# Editing a minibinder against a hydrolase

The target is a hydrolase: MTRHIDLSVTVDNTTMSPPSTNLRLETTPHRRGPGFWQVTSVSQSLHTGAHIDSPLHVYRDGITTAEIALDQVLGEAFVVDLSFTGANHEVTIDDLRRGGADDVRKGDIVLLRTDWTDKMYGTWPDYFTRSPYFPPESAEWLVAKGPKNIGFDFFEEYCARLPDFTSEDFPMHRVILGAGVVIMEGLTNLGALPRRRVDFAAPFYKIAGTEGAPARFFATVQGGADR

The starting minibinder: SNVVELYQRSKDPDSDSYFLVRVAKNEEGVIILEILFINERGNRRQVAWKAFKADDEDDGIDRIYDIIEEKADEYGIIFEAKTDELAQLF

Backbone model:
Amino acid sequence: MTRHIDLSVTVDNTTMSPPSTNLRLETTPHRRGPGFWQVTSVSQSLHTGAHIDSPLHVYRDGITTAEIALDQVLGEAFVVDLSFTGANHEVTIDDLRRGGADDVRKGDIVLLRTDWTDKMYGTWPDYFTRSPYFPPESAEWLVAKGPKNIGFDFFEEYCARLPDFTSEDFPMHRVILGAGVVIMEGLTNLGALPRRRVDFAAPFYKIAGTEGAPARFFATVQGGADR
Amino acid sequence: SNVVELYQRSKDPDSDSYFLVRVAKNEEGVIILEILFINERGNRRQVAWKAFKADDEDDGIDRIYDIIEEKADEYGIIFEAKTDELAQLF
Repeated sequence: MTRHIDLSVTVDNTTMSPPSTNLRLETTPHRRGPGFWQVTSVSQSLHTGAHIDSPLHVYRDGITTAEIALDQVLGEAFVVDLSFTGANHEVTIDDLRRGGADDVRKGDIVLLRTDWTDKMYGTWPDYFTRSPYFPPESAEWLVAKGPKNIGFDFFEEYCARLPDFTSEDFPMHRVILGAGVVIMEGLTNLGALPRRRVDFAAPFYKIAGTEGAPARFFATVQGGADR
Repeated sequence: SNVVELYQRSKDPDSDSYFLVRVAKNEEGVIILEILFINERGNRRQVAWKAFKADDEDDGIDRIYDIIEEKADEYGIIFEAKTDELAQLF
């Protein structure tokens, strides 16, 4: 029996804003009478909740999310188990190897599991300022394995802690997106996956000209009864 | 982290919009400040995120209120009288 495991955070009007200005989430329900007919408009940053990033996020000549090939968000995912990390943990190359990253193959979707989102999503500012974080040399090492897509269940940049940080303080985004690798943020529930390799999908909204897109992350697992 | 929340009202007497300001200080002494603009339907928009180290408590409190005043002017929010709620961060 086929199961689908939802790996996405829920977005609502309490969803945290990453450290940036003008990020917003607004919803406006509209109803018509006399019967029931509700039509809701939403206005939000494309980097709200579960979403993907394209190179345009940090590179002027980068492709948009609408230009990303679907096979970059569909396929076999490999889980790197970083659940032994805790608050403020710098994720080293040795940590990645301990988590099984030597087994990453060219073309993999890589899911970096810390369980941080499971434990801390909704806790401002600690979700951002005390997250495990990913230094650029670890990102370079992982990117060299040739993944097509890297997903995080934590806030992977150190910058939320920096006095007076700027757009230049996102070195992890620059390394990954510079290699043409999709970033997925807003992952959760990675501990529910029954194995290291699973069928994975991140369908996303096809919006022209943008650097981010809302997505719904999920794994597909065949149950014990093969029917 | 210990989080202090401050509220600042709209200049428009017919509007229920306001700022929600959240301030925390981490173990290393970095002050984290977020300003959210809340409209009358309860939808919210982040209009500032600042991180900084202060020289002392007075400097920290003064810089926090300076940032709030700057954004209040930009968004048409009345900056109400300072309170002593921020002292609990220090």

All structures and binding outcomes here are computed, not measured.

## 1. What does lysine in place of Asn43 do?

Asn43, on the binder's fourth strand, rests against target Glu26 and hydrogen-bonds to the backbone of target Thr27.

Prediction: The candidate is less likely to bind, by the model, so the starting design remains the incumbent.

Lysine still meets Glu26 but forms no salt bridge. The Thr27 bond goes, as does binder Arg44's backbone pairing with target Leu25, suggesting a disturbed strand.

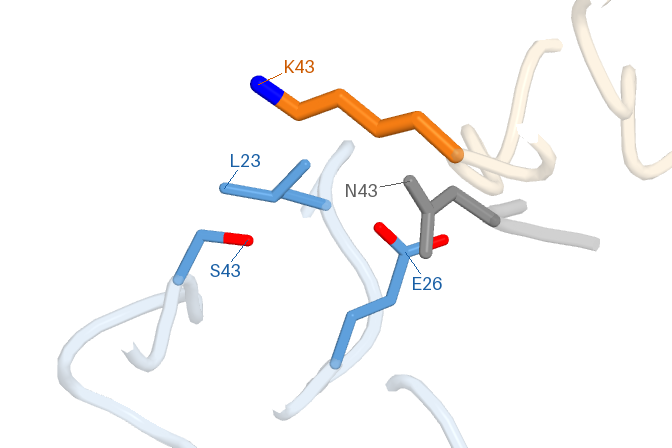
Lysine (orange) in place of Asn43 (gray, overlaid on the new pose), near target Leu23 and Glu26 (blue). The close-ups each come from a single predicted structure, whose polar contacts are dashed; the text counts only contacts that most of the models share.

## 2. What about serine, glutamate, proline and phenylalanine in place of Arg22, Asn43, Arg45 and Ala51?

Binder Arg22, on the second strand, leans on target Trp124. Along the fourth, Asn43 meets target Glu26 and Thr27, Arg45 meets target Arg24, and Ala51 pairs backbones with target Asp164.

Prediction: Binding is far less likely, by the model, and the incumbent stays.

No reliable complex emerges. Proline may disrupt strand pairing, but its effect is not isolated.

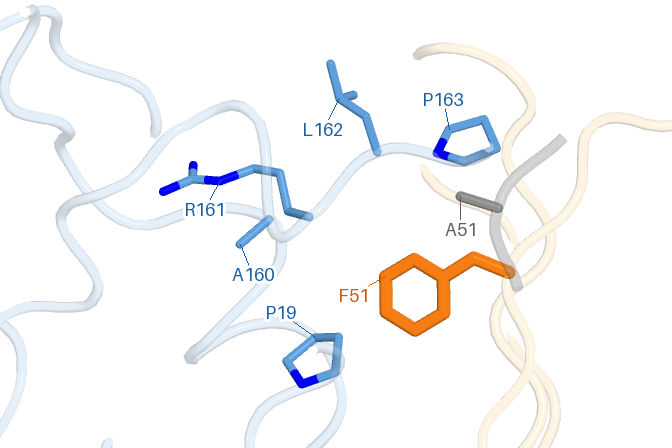
Phenylalanine in place of Ala51, with target Pro19 and Ala160 through Pro163.

## 3. How does glutamine in place of Arg44 fare?

Binder Arg44, on the fourth strand, pairs backbones with target Leu25.

Prediction: The model finds this candidate more likely to bind, and it becomes the incumbent.

Glutamine hydrogen-bonds and pairs backbones with target Arg24, which also gains a salt bridge to binder Glu34 and packing from binder Leu36. Removing a positive charge probably makes Arg24 easier to accommodate.

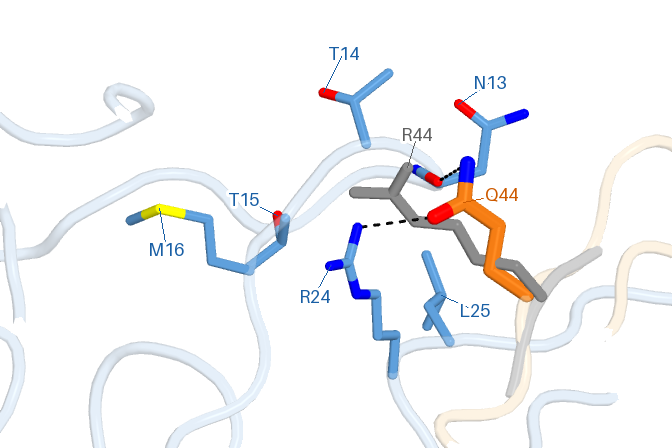
Glutamine in place of Arg44, with target Asn13, Arg24 and Leu25.

## 4. What follows from glycine, methionine, valine and arginine in place of Glu34, Leu36, Arg41 and Gln46?

On the binder's third strand, Glu34 engages target Arg24 and Trp124, while Leu36 touches Arg24. Loop residue Arg41 grazes target Thr27 and Thr28. Fourth-strand Gln46 bonds to the target backbone at Pro18 and Ser20 through Asn22.

Prediction: Modelled binding becomes less likely, so these edits are dropped.

Glycine and methionine make little contact, and valine none that lasts. Arginine still finds target backbone, so the lost contacts around Arg24 and Trp124 may be the cost.

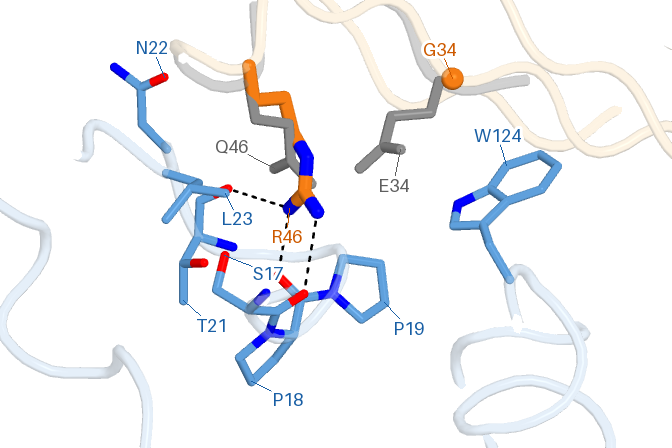
Arginine in place of Gln46 and glycine in place of Glu34, with target Ser17, Pro18 and Trp124.

## 5. What about aspartate, alanine, histidine and lysine in place of Arg22, Val23, Arg45 and Gln46?

Binder Arg22 lies against target Trp124, which its neighbour Val23 only brushes. Arg45 now touches target Leu23, and Gln46 holds the target backbone around Ser20.

Prediction: This candidate is far less likely to bind, by the model, and is discarded.

The binder cannot be placed with confidence. Lysine cannot accept hydrogen bonds as glutamine does, though any of these edits could be responsible.

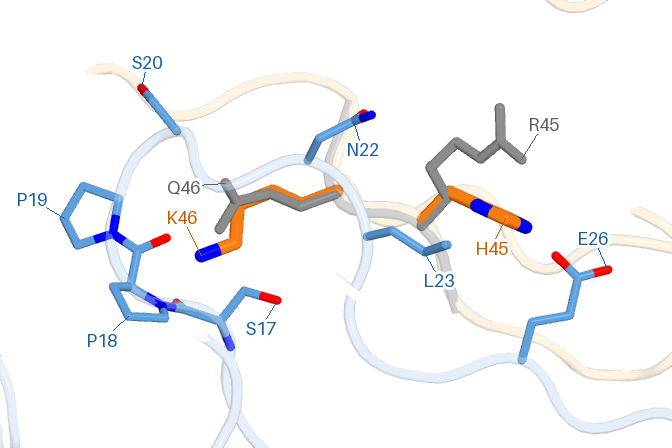
Lysine in place of Gln46 and histidine in place of Arg45, overlaid on the earlier pose near target Pro18, Ser20 and Leu23.

## 6. What does asparagine in place of Arg45 do?

Binder Arg45 lies against target Leu23.

Prediction: The model rates binding less likely, leaving the incumbent unchanged.

The shorter asparagine only skims target Arg24. Its binder neighbours Gln44 and Gln46 both lose hydrogen bonds, which may explain the decline.

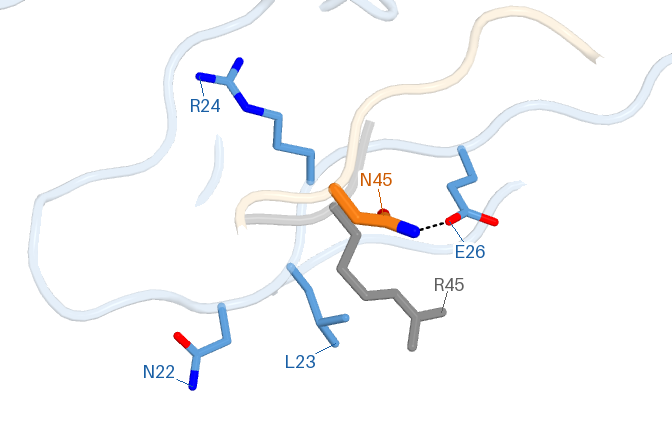
Asparagine in place of Arg45, with target Leu23 and Arg24.

## 7. What about asparagine in place of both Arg45 and Ala51?

Binder Arg45 touches target Leu23, while Ala51 offers just a backbone bond to target Asp164.

Prediction: The pair makes binding more likely, by the model, and both edits carry forward.

Asn51 keeps that bond, adds hydrogen bonds to the backbone of target Ala160 and Leu162, and nestles against Pro163 and Phe165 in the same loop. Asn45 meets target Arg24. Since Asn45 alone fares worse, the gain points to Asn51, whose short amide seems suited to exposed loop backbone.

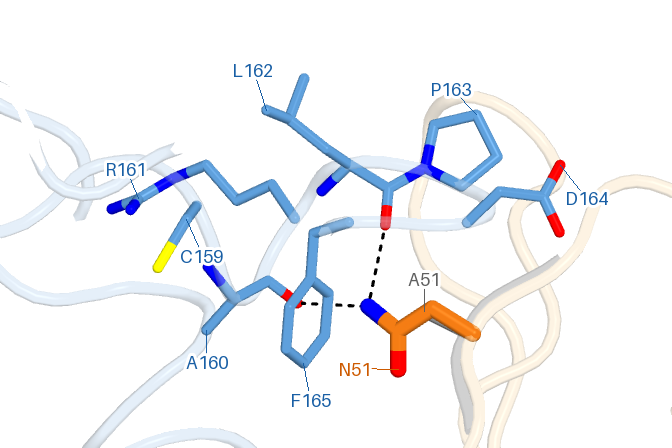
Asparagine in place of Ala51, with target Cys159 through Phe165.

## 8. How does phenylalanine in place of Arg22 fare?

Binder Arg22 rests on target Trp124.

Prediction: By the model, the candidate is less likely to bind. Arginine stays.

Phenylalanine also touches Trp124, while binder Arg41 loses a bond to target Thr27. The contacts offer no clear explanation.

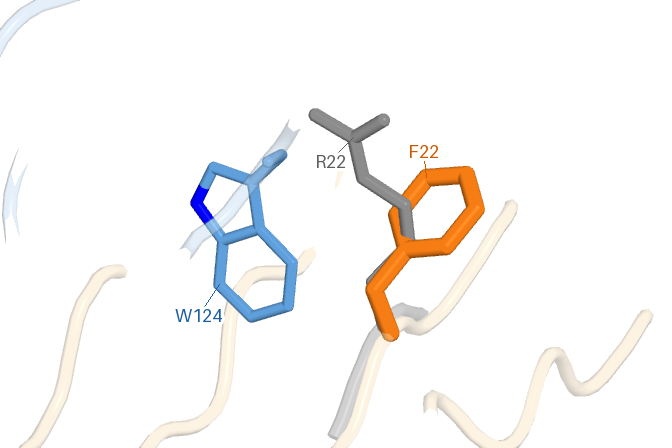
Phenylalanine in place of Arg22, with target Trp124.

## 9. What does leucine in place of Ala48 do?

Ala48, on the binder's fourth strand, has no lasting target contact.

Prediction: Modelled binding is about as likely as before, and the incumbent stands.

Leucine only grazes target Thr21, probably burying too little surface to matter.

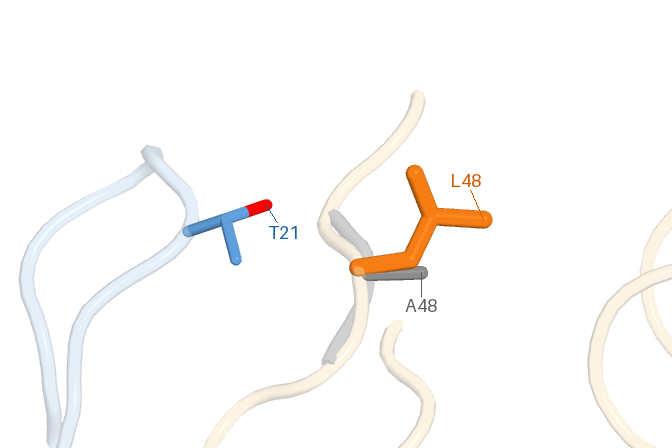
Leucine in place of Ala48, with target Thr21.

## 10. What about threonine, valine, glutamine and leucine in place of Asn26, Ile32, Glu34 and Val47?

On the binder's third strand, Ile32 touches target Trp124 and Thr129, and Glu34 hydrogen-bonds to Trp124. On flanking strands, Asn26 and Val47 brush target Arg161 and Asn22, respectively.

Prediction: This combination is more likely to bind, by the model, and takes over as incumbent.

Thr26 now meets Thr129, Val32 and Gln34 lie against Trp124, and Leu47 remains peripheral. Binder loop residues Glu27, Glu28 and Arg41 gain contacts with target Asn88, Arg161 and Asn13, respectively. The wider footprint may help, but no single edit can be credited.

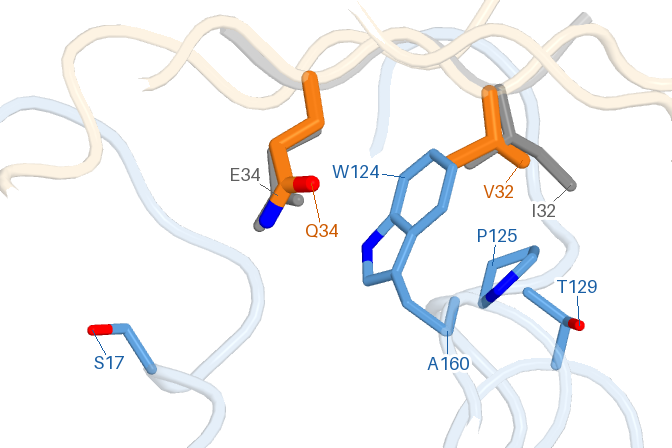
Valine in place of Ile32 and glutamine in place of Glu34, with target Trp124, Pro125 and Thr129.

## 11. How does isoleucine in place of Trp49 fare?

Binder Trp49, on the fourth strand, sits among target Pro18, Pro19, Ser20, Trp124, Phe128 and Phe165.

Prediction: Binding is less likely in the model, so tryptophan remains.

Isoleucine makes no persistent contact. Though hydrophobic, it apparently lacks the reach to fill this ring-lined pocket.

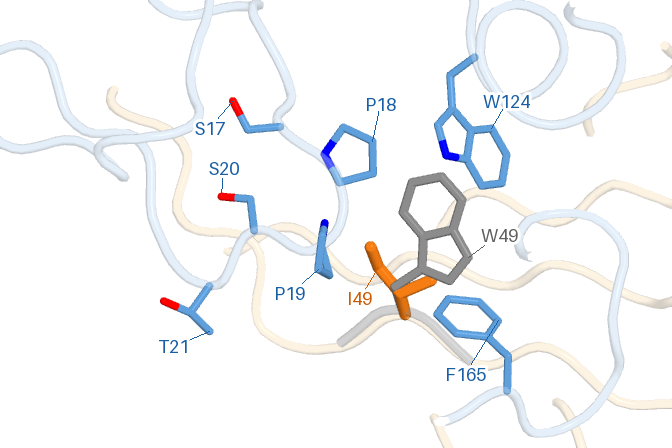
Isoleucine in place of Trp49, with target Pro19, Trp124 and Phe165.

## 12. What about valine in place of Ala24 and tyrosine in place of Trp49?

Binder Ala24, on the second strand, touches target Pro125, while Trp49 fills the pocket.

Prediction: The model judges binding far less likely, and neither edit is kept.

Tyrosine touches target Pro19 and hydrogen-bonds to target Trp124 but misses the pocket's phenylalanines. Valine meets Trp124 and Pro125. An underfilled pocket is plausible, although valine may contribute.

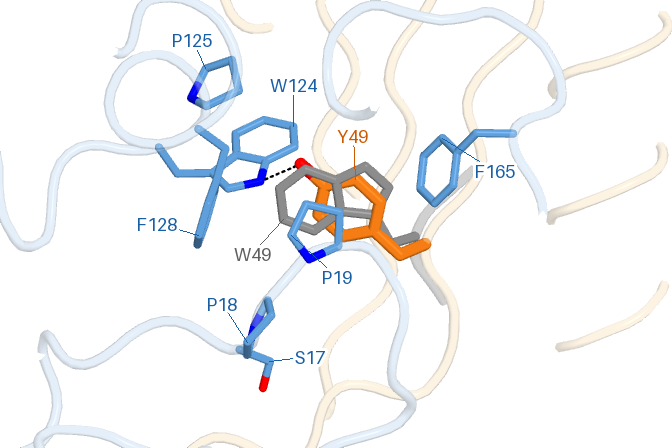
Tyrosine in place of Trp49, with target Pro19, Trp124, Phe128 and Phe165.

## 13. What follows from threonine in place of Asn43 and Gln44, tyrosine in place of Phe52, and serine in place of Lys71?

Binder Asn43 and Gln44 hold the target strand from Leu25 to Thr27. Phe52 skims target Pro163 and Asp164, and Lys71, on the binder's helix, hydrogen-bonds to target Asn22.

Prediction: The incumbent holds, as this candidate is less likely to bind, by the model.

Both threonines bond to target Asn13, tyrosine stays marginal, and serine loses contact. Giving up the Leu25 pairing or the lysine's reach may be responsible.

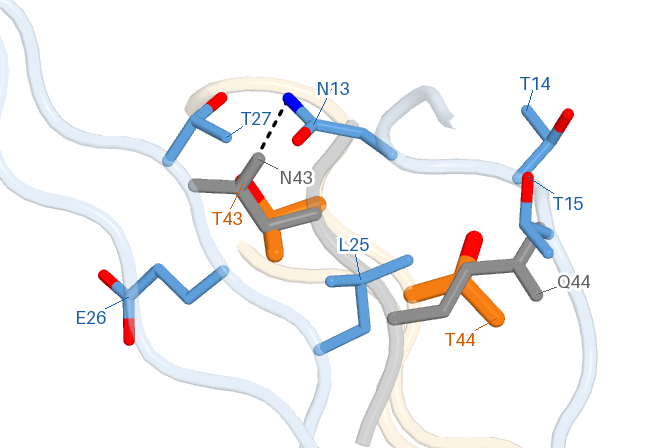
Threonine in place of Asn43 and Gln44, with target Asn13, Leu25 and Glu26.

## 14. What about tyrosine, glutamate, valine and glutamate in place of Phe37, Asn45, Leu47 and Lys53?

Binder Asn45 touches target Arg24 and bonds to the backbone of target Leu25. Leu47 and loop residue Lys53 scarcely reach the target, and third-strand Phe37 has no stable contact.

Prediction: These edits make modelled binding less likely and are set aside.

Glu45 touches Arg24 without a salt bridge and loses the Leu25 bond, possibly the main cost. Glu53 settles against target Pro163, while the other two add no contact.

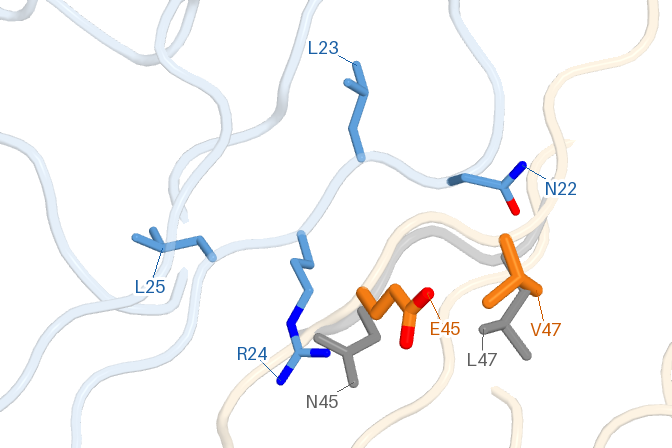
Glutamate in place of Asn45 and valine in place of Leu47, with target Asn22 through Leu25.

## 15. How do phenylalanine, glutamine, glutamate and arginine in place of Val3, Thr26, Gln34 and Asn43 fare?

Binder Val3, in the opening loop, joins Gln34 against target Trp124. Thr26 touches target Thr129, and Asn43 engages target Glu26 and Thr27.

Prediction: By the model, binding is far less likely, so the incumbent remains.

Arg43 forms a salt bridge with Glu26, Gln26 hydrogen-bonds to Thr129, and Phe3 and Glu34 touch Trp124. However, the Thr27 bond and contacts with target Asn13, Arg161 and Pro163 disappear, and binder Arg22 nears the like-charged target Arg24. These costs may outweigh the new bonds.

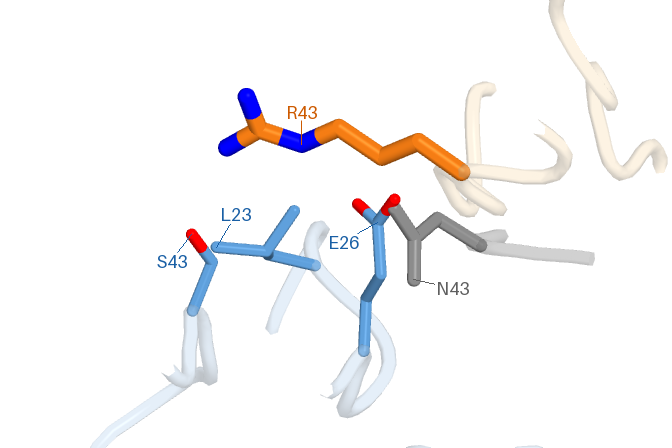
Arginine in place of Asn43, with the old binder overlaid on the new pose, near target Leu23 and Glu26.

## What does this target want from a binder?

The best design is candidate 10, far more likely to bind than the start, by the model: SNVVELYQRSKDPDSDSYFLVRVAKTEEGVIVLQILFINERGNQNQLAWKNFKADDEDDGIDRIYDIIEEKADEYGIIFEAKTDELAQLF

It carries Thr26, Val32, Gln34, Gln44, Asn45, Leu47 and Asn51.

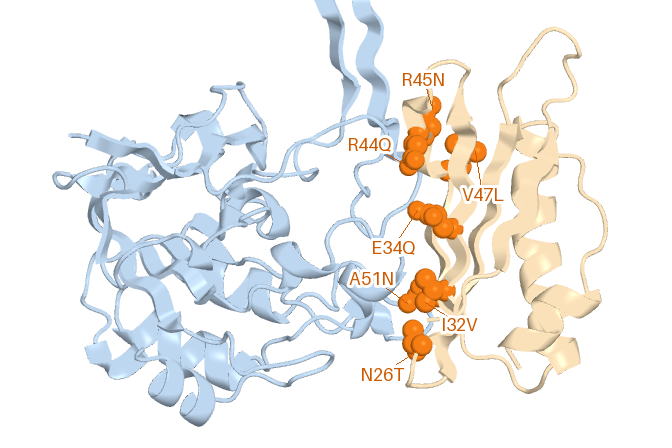
The final complex, with the target pale blue, the binder pale orange and changed side chains as orange spheres.

The predictions favor neutral amides along the binder's fourth strand: Asn43, Gln44, Asn45 and Gln46 beside target Ser17 through Thr27, and Asn51 against the target's Ala160 to Phe165 loop. Asn45 is supported only alongside Asn51. They also favor tryptophan's large ring at binder position 49, in a design where binder Val3, Arg22, Val32 and Gln34 surround target Trp124.

They argue against smaller side chains at binder position 49, positive charge at 43 or 44, and phenylalanine at 22. Replacing Gln46 with a positive residue also looks risky, though that is tested only in combination.